Target, a bacterial DUF952 domain-containing protein: MIYHLIEKNIWKKVENEYRPESLDNEGFIHFSTEDQVDGTYQRFYINKDMYLLVIDESKLKAELKYEEADGMSFPHLYGPLNLDAVKEVQDYKYNG

Starting nanobody, numbered sequentially along the chain: EVQLVESGGGLVQAGGSLRLSCVASGIGGGLKAMAWYRQPPGNERDWVATIVGESTTYADSVKGRFTVSRDNAKNTLYLQMNSLEPEDTATYYCWDKLQVIWGQGTLVTVSS

Co-folded model of the target and the binder:
């Protein structure tokens, strides 16, 4: 399973697939492993109302690569997120 | 406010058929990314089928027997269930992936 934090108001406006700005600007979508989620929240999303997307990697249609960023290896999806790969949508609560 | 209401559940003999409906209210723009789940008695909720745009996918246990479809003019999601088996006994839920809401469920009981 890989994970993606998204603001709730953005998620509700998605159409048939998810195409965030990073896909155009950087060429891929940023994902997190389970242990990377809280760090991503702290860096970018403090005080925002977030969903946590739980992604079944086996259902992804675009190419998934694990690449080094900021001294860590992160999952990057090189194409839009097909919504049938979204297994769960959780309210995100930062615990620490 | 968005609400999902399932209907069409009931008691059916093995080998029979049922058609479930999930009617959405308060949705602008129609049903885009929808799924059916089921929860057998005393068990966790299991994925059944997903429809996104024109694309449909099914759990292996229901493939060839169940068909998911959508009528956006009526804001209704359907699950056609054929060749029902006792193992299909469960409460069936529809889920809107984008609005992040569940229906209340409709009970399907398949007897031998």
């Amino acid at each position: 399973m890989i994970y993606h934090l998204i603001e709730k108001n953005i998620w509700k406006k998605v159409e048939n697939e998810y195409r965030p700005e990073s896909l155009d600007n950087e060429g891929f979508i940023h994902f997190s492993t389970e242990d990377q989620v809280d760090g991503t929240y702290q860096r970018f999303y403090i005080n925002k109302d977030m969903y946590l997307l739980v992604i079944d990697e086996s259902k992804l249609k675009a190419e998934l690569k694990y690449e080094e960023a900021d001294g860590m290896s992160f999952p990057h999806l090189y194409g839009p997120l097909n919504l049938d790969a979204v297994k769960e949508v959780q309210d995100y609560k930062y615990n620490g | 406010e968005v609400q999902l209401v399932e209907s069409g559940g009931g008691l059916v003999q093995a080998g029979g058929s049922l058609r479930l409906s999930c009617v959405a209210s308060g949705i602008g723009g129609g049903l885009k990314a929808m799924a059916w789940y089921r929860q057998p008695p005393g068990n966790e909720r299991d994925w059944v089928a997903t429809i996104v745009g024109e694309s449909t996918t099914y759990a292996d246990s229901v493939k060839g027997r169940f068909t998911v479809s959508r009528d956006n003019a009526k804001n209704t999601l359907y699950l056609q269930m054929n060749s029902l088996e006792p193992e299909d006994t469960a409460t069936y839920y529809c889920w809107d992936k984008l609005q992040v809401i569940w229906g209340q469920g409709t009970l399907v009981t398949v007897s031998s």

All structures and outcomes here are computed predictions, and none has been measured.

## Trial 1: T50Y

The starting nanobody is the first template, meaning the best design so far. Its CDR2 residue T50 rests against target D84. T50Y is predicted to weaken binding greatly. No reliable pose emerges, so contacts cannot explain the drop in this background.

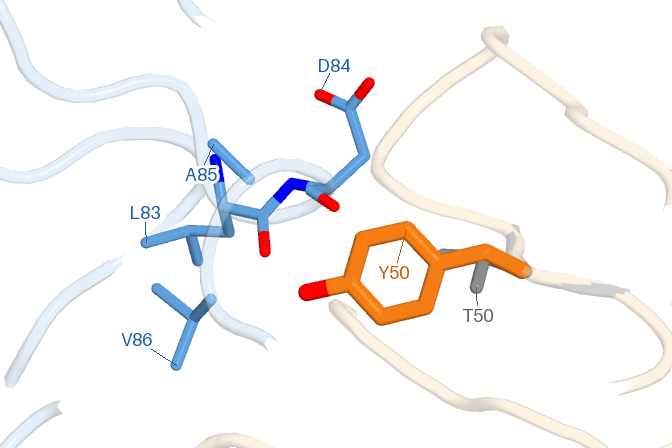
T50Y overlaid on the template's pose near target L83, D84 and V86, with the old side chain gray, the new one orange and target residues blue. The close-ups each come from a single predicted structure, whose polar contacts are dashed; some don't hold up in repeat predictions, and the text doesn't count them.

## Trial 2: K97I

In CDR3, K97 hydrogen-bonds through its backbone to target W11, and also bonds to the backbone of target L83 and V86. In silico, K97I should raise affinity, and it becomes the template.

I97 keeps the W11 bond and trades the others for packing against V86, while binder A33 slips away from target L83. These nonpolar neighbors probably suit isoleucine better than a charge that is costly to shield from water.

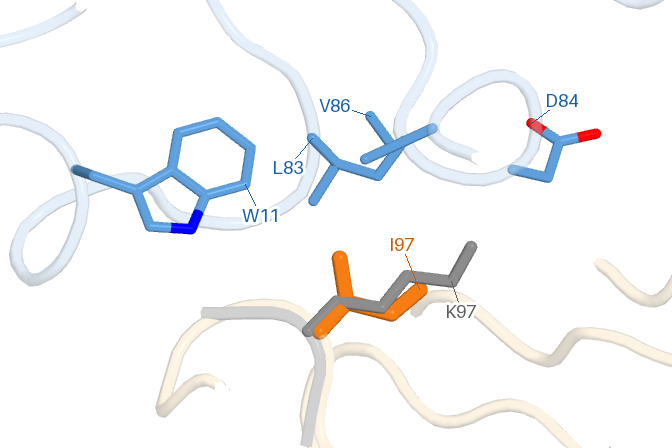
K97I with target W11, L83 and V86.

## Trial 3: L98F

Next in CDR3, L98 nestles against target W11, V14 and L83. With L98F, predicted affinity falls far below the template's. There is no trustworthy pose, but a rigid ring may fit this hydrophobic patch poorly.

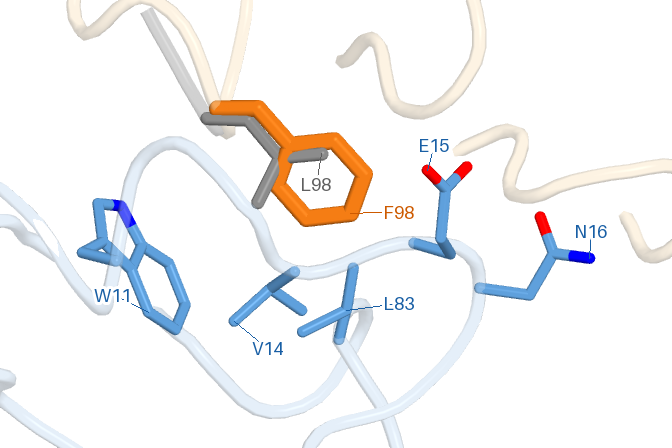
L98F overlaid on the template's pose beside target W11, V14 and L83.

## Trial 4: I97E

Binder I97 has its backbone bond to target W11 and its side chain against V86. The modelled outcome of I97E is a less stable complex.

E97 keeps the bond and touches W11, L83 and V86. Binder A33 regains target L83, while binder W95 loses target K87. A carboxylate among nonpolar groups likely costs more than the added contact returns.

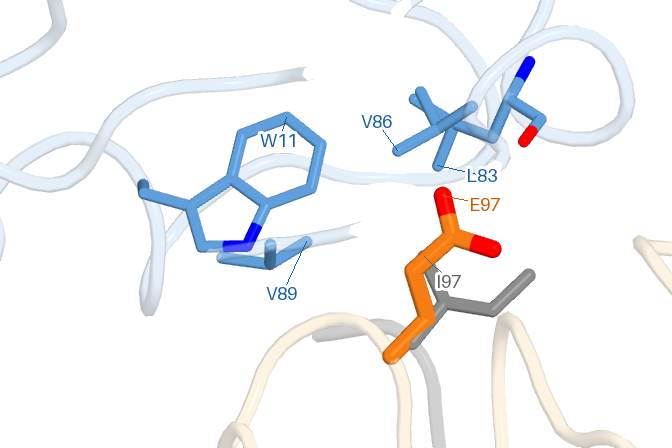
I97E with target W11, L83 and V86.

## Trial 5: I97S

I97S puts a small polar residue in place of the isoleucine lying against target V86. It is predicted to weaken binding sharply. No dependable pose results, though serine plausibly offers too little hydrophobic surface.

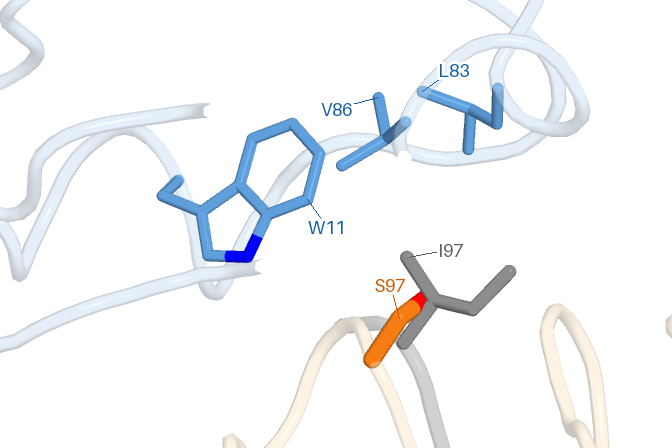
I97S near target W11, L83 and V86.

## Trial 6: L98K

L98K brings a positive charge to the binder position facing target W11, V14 and L83. In silico, it should lower affinity substantially. The complex cannot be modelled with confidence, and lysine's charge is presumably a poor match for three nonpolar partners.

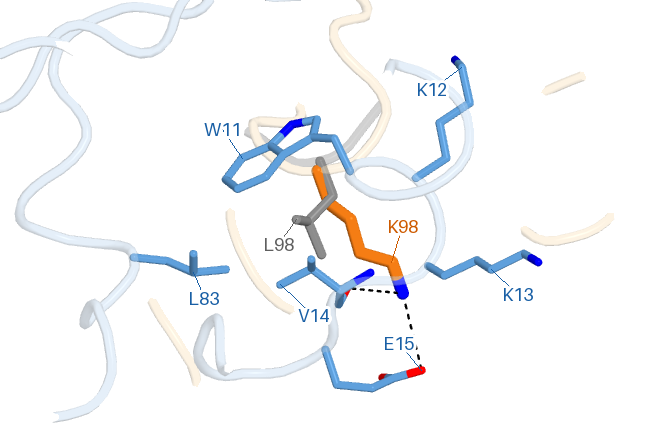
L98K near target W11, V14 and L83.

## Trial 7: G53R

Consider G53R in CDR2, where the glycine only grazes target N16. Predicted affinity is about the same, and the template keeps G53. R53 does lie against N16, but this probably peripheral contact seems to add little.

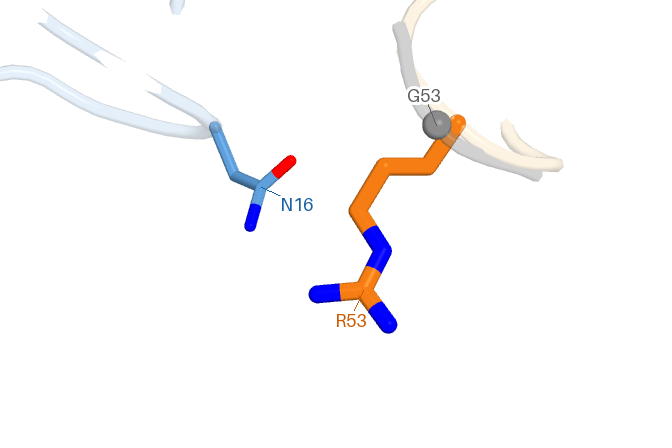
G53R beside target N16.

## Trial 8: A33L

In CDR1, A33 makes only faint contact with target L83. A33L strongly destabilizes the modelled complex.

L33 reaches L83, but binder K32 loses its salt bridge to target E15, I97 loses target V86, and L98 loses target L83. The added bulk seems to displace more useful contacts.

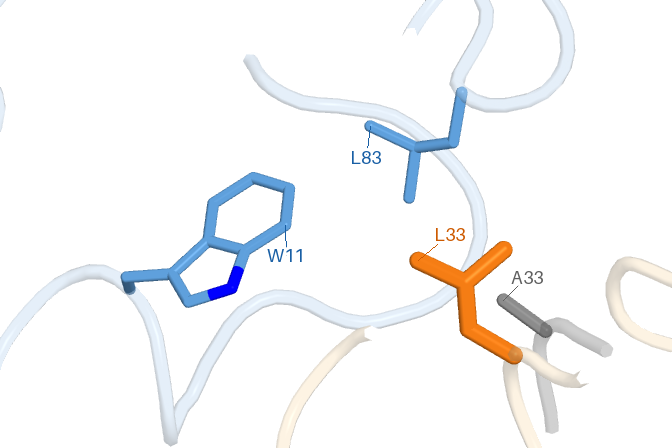
A33L with target W11 and L83.

## Trial 9: I97T

I97T keeps a branched side chain where the binder meets target W11 and V86, but makes it smaller and more polar. The prediction is much weaker binding.

T97 retains both contacts and binder A33 regains target L83, yet binder W95 loses target K87 and E88. Branching alone seems insufficient. Isoleucine's hydrophobic bulk may help seat CDR3 against that target strand.

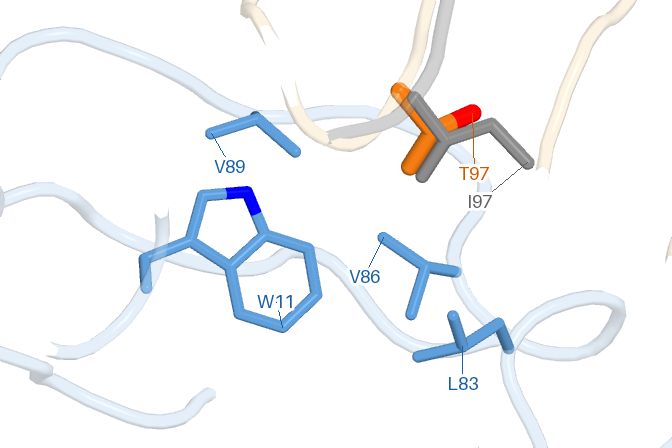
I97T with target W11, L83, V86 and V89.

## Trial 10: L98E

L98E offers an acid to target W11, V14 and L83, the leucine's partners. In silico, affinity should drop steeply. No credible pose is found. Since lysine also fares badly, the patch probably disfavors charge of either sign.

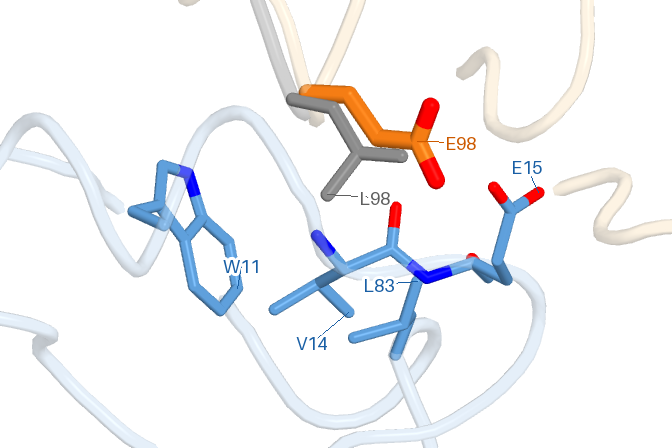
L98E overlaid on the template's pose near target W11, V14 and L83.

## Trial 11: L98M

Consider L98M, which keeps a hydrophobic side chain against target W11, V14 and L83 but removes the branch. Predicted affinity is far lower than the template's.

M98 touches the same three residues, so the contacts do not explain the loss. Leucine's compact shape may simply fit better than a flexible chain.

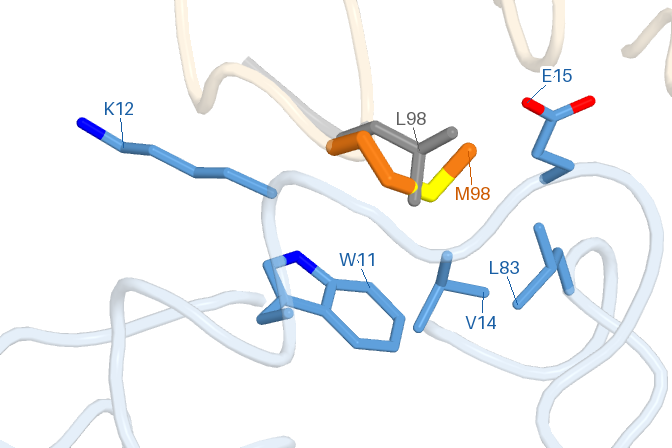
L98M with target W11, V14 and L83.

## Trial 12: L98Y

L98Y replaces the leucine on target W11, V14 and L83 with a hydroxyl-bearing ring. The computed outcome is a severely destabilized complex, with no convincing pose. As with phenylalanine, the ring may be the wrong size and shape.

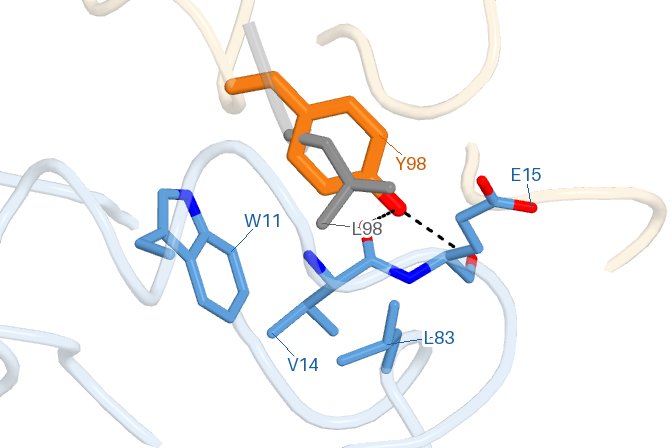
L98Y near target W11, V14 and L83.

## Trial 13: T50Q

T50Q lengthens the polar CDR2 residue that leans on target D84. It is predicted to weaken binding considerably.

Q50 still touches D84 and hydrogen-bonds to the backbone of target L83 and D84. However, binder V52 loses target N16 and I97 loses target V86. The new bonds may come at the price of shifting the surrounding packing.

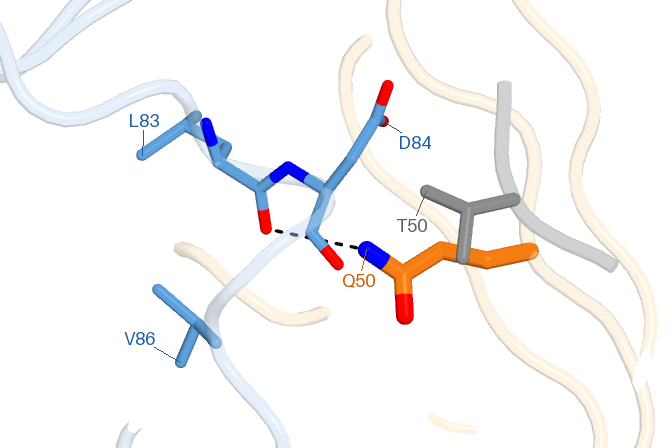
T50Q with target L83, D84 and V86.

## Trial 14: V52L

In CDR2, V52 sits against both target N16 and L83. In silico, V52L should lower affinity by a wide margin. L52 keeps only L83, suggesting that the shorter valine is better shaped to meet both.

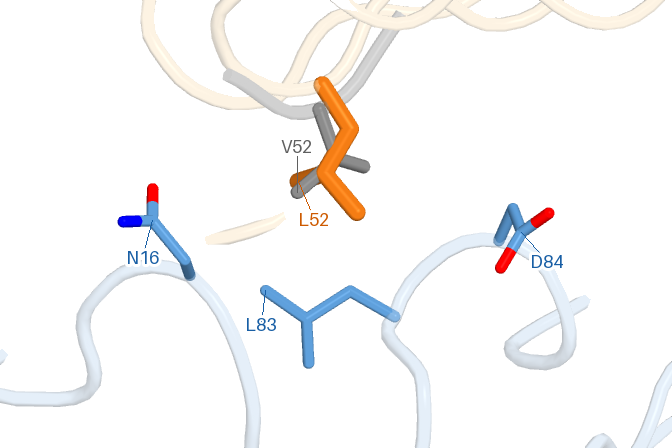
V52L with target N16 and L83.

## Trial 15: T50Y

Consider T50Y again, now on the template carrying I97, where T50 still rests against target D84. Predicted affinity rises greatly, and this becomes the template.

Y50 keeps the D84 contact and adds a hydrogen bond to the backbone of target V86. The only sequence difference from trial 1 is K97I. Since K97 bonded to that same backbone, replacing it may free the spot for tyrosine.

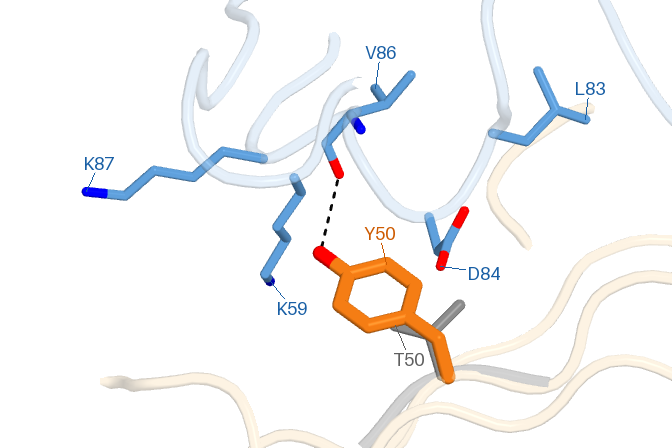
T50Y with target D84, V86 and K87.

## Trial 16: Y50F

Binder Y50 lies against target D84 and bonds to the V86 backbone. Y50F, which removes only the hydroxyl, destabilizes the modelled complex.

F50 still touches D84 but cannot make the bond. That points to a real contribution from the hydroxyl, so Y50 stays.

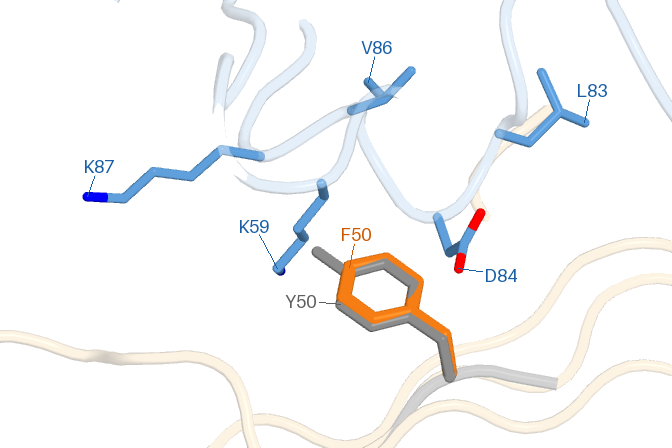
Y50F with target D84 and V86.

## Trial 17: L98E

L98E is now tested alongside Y50 and I97, with L98 still against target W11, V14 and L83. It is again predicted to weaken binding drastically, leaving no reliable pose. The improved CDR2 apparently cannot compensate for a charge on this patch.

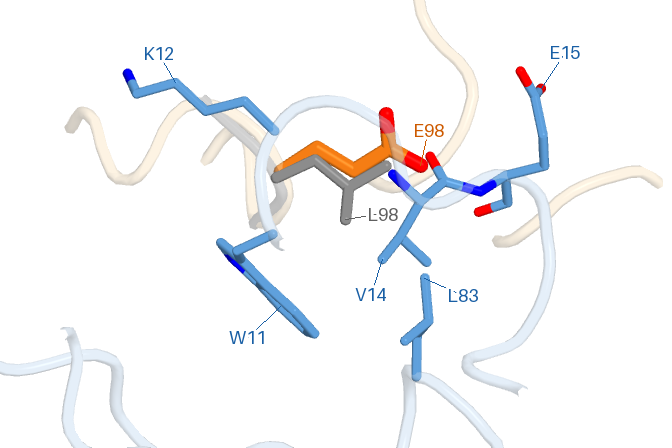
L98E overlaid on the template's pose beside target W11, V14 and L83.

## What the predictions favor

The best design is T50Y+K97I, with a confidently modelled interface and much stronger predicted binding than the start.

Final sequence: EVQLVESGGGLVQAGGSLRLSCVASGIGGGLKAMAWYRQPPGNERDWVAYIVGESTTYADSVKGRFTVSRDNAKNTLYLQMNSLEPEDTATYYCWDILQVIWGQGTLVTVSS

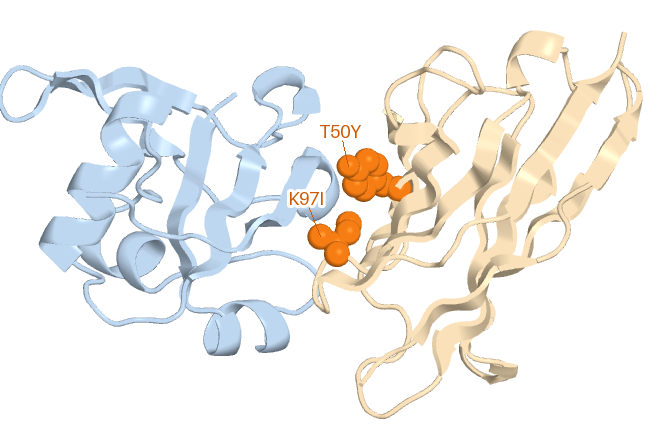
The final complex, with the target pale blue, the binder pale orange and the T50Y+K97I side chains as orange spheres.

The predictions favor hydrophobic CDR3 residues of particular shapes. Binder position 98 wants leucine against target W11, V14 and L83. Position 97 does best with isoleucine, packed on target V86 with its backbone bonded to W11. In CDR2, position 50 favors tyrosine, with its ring on target D84 and its hydroxyl at the V86 backbone, but that gain appears only with I97 in place. Valine suits position 52, alanine suits 33, and 53 accepts glycine or arginine.

Several unmutated binder residues complete the modelled interface. W95 covers target V86 through V89, V100 meets target Y51 and V89, and K32 forms a salt bridge with target E15. Y37 bonds to the target K87 backbone, T57 bonds to target D84, and W47 lies against target K59.

The models argue against charged or small polar residues at 97, charges, rings or methionine at 98, glutamine at 50, and leucine at 33 or 52. They also disfavor new contacts that come at the expense of neighboring packing.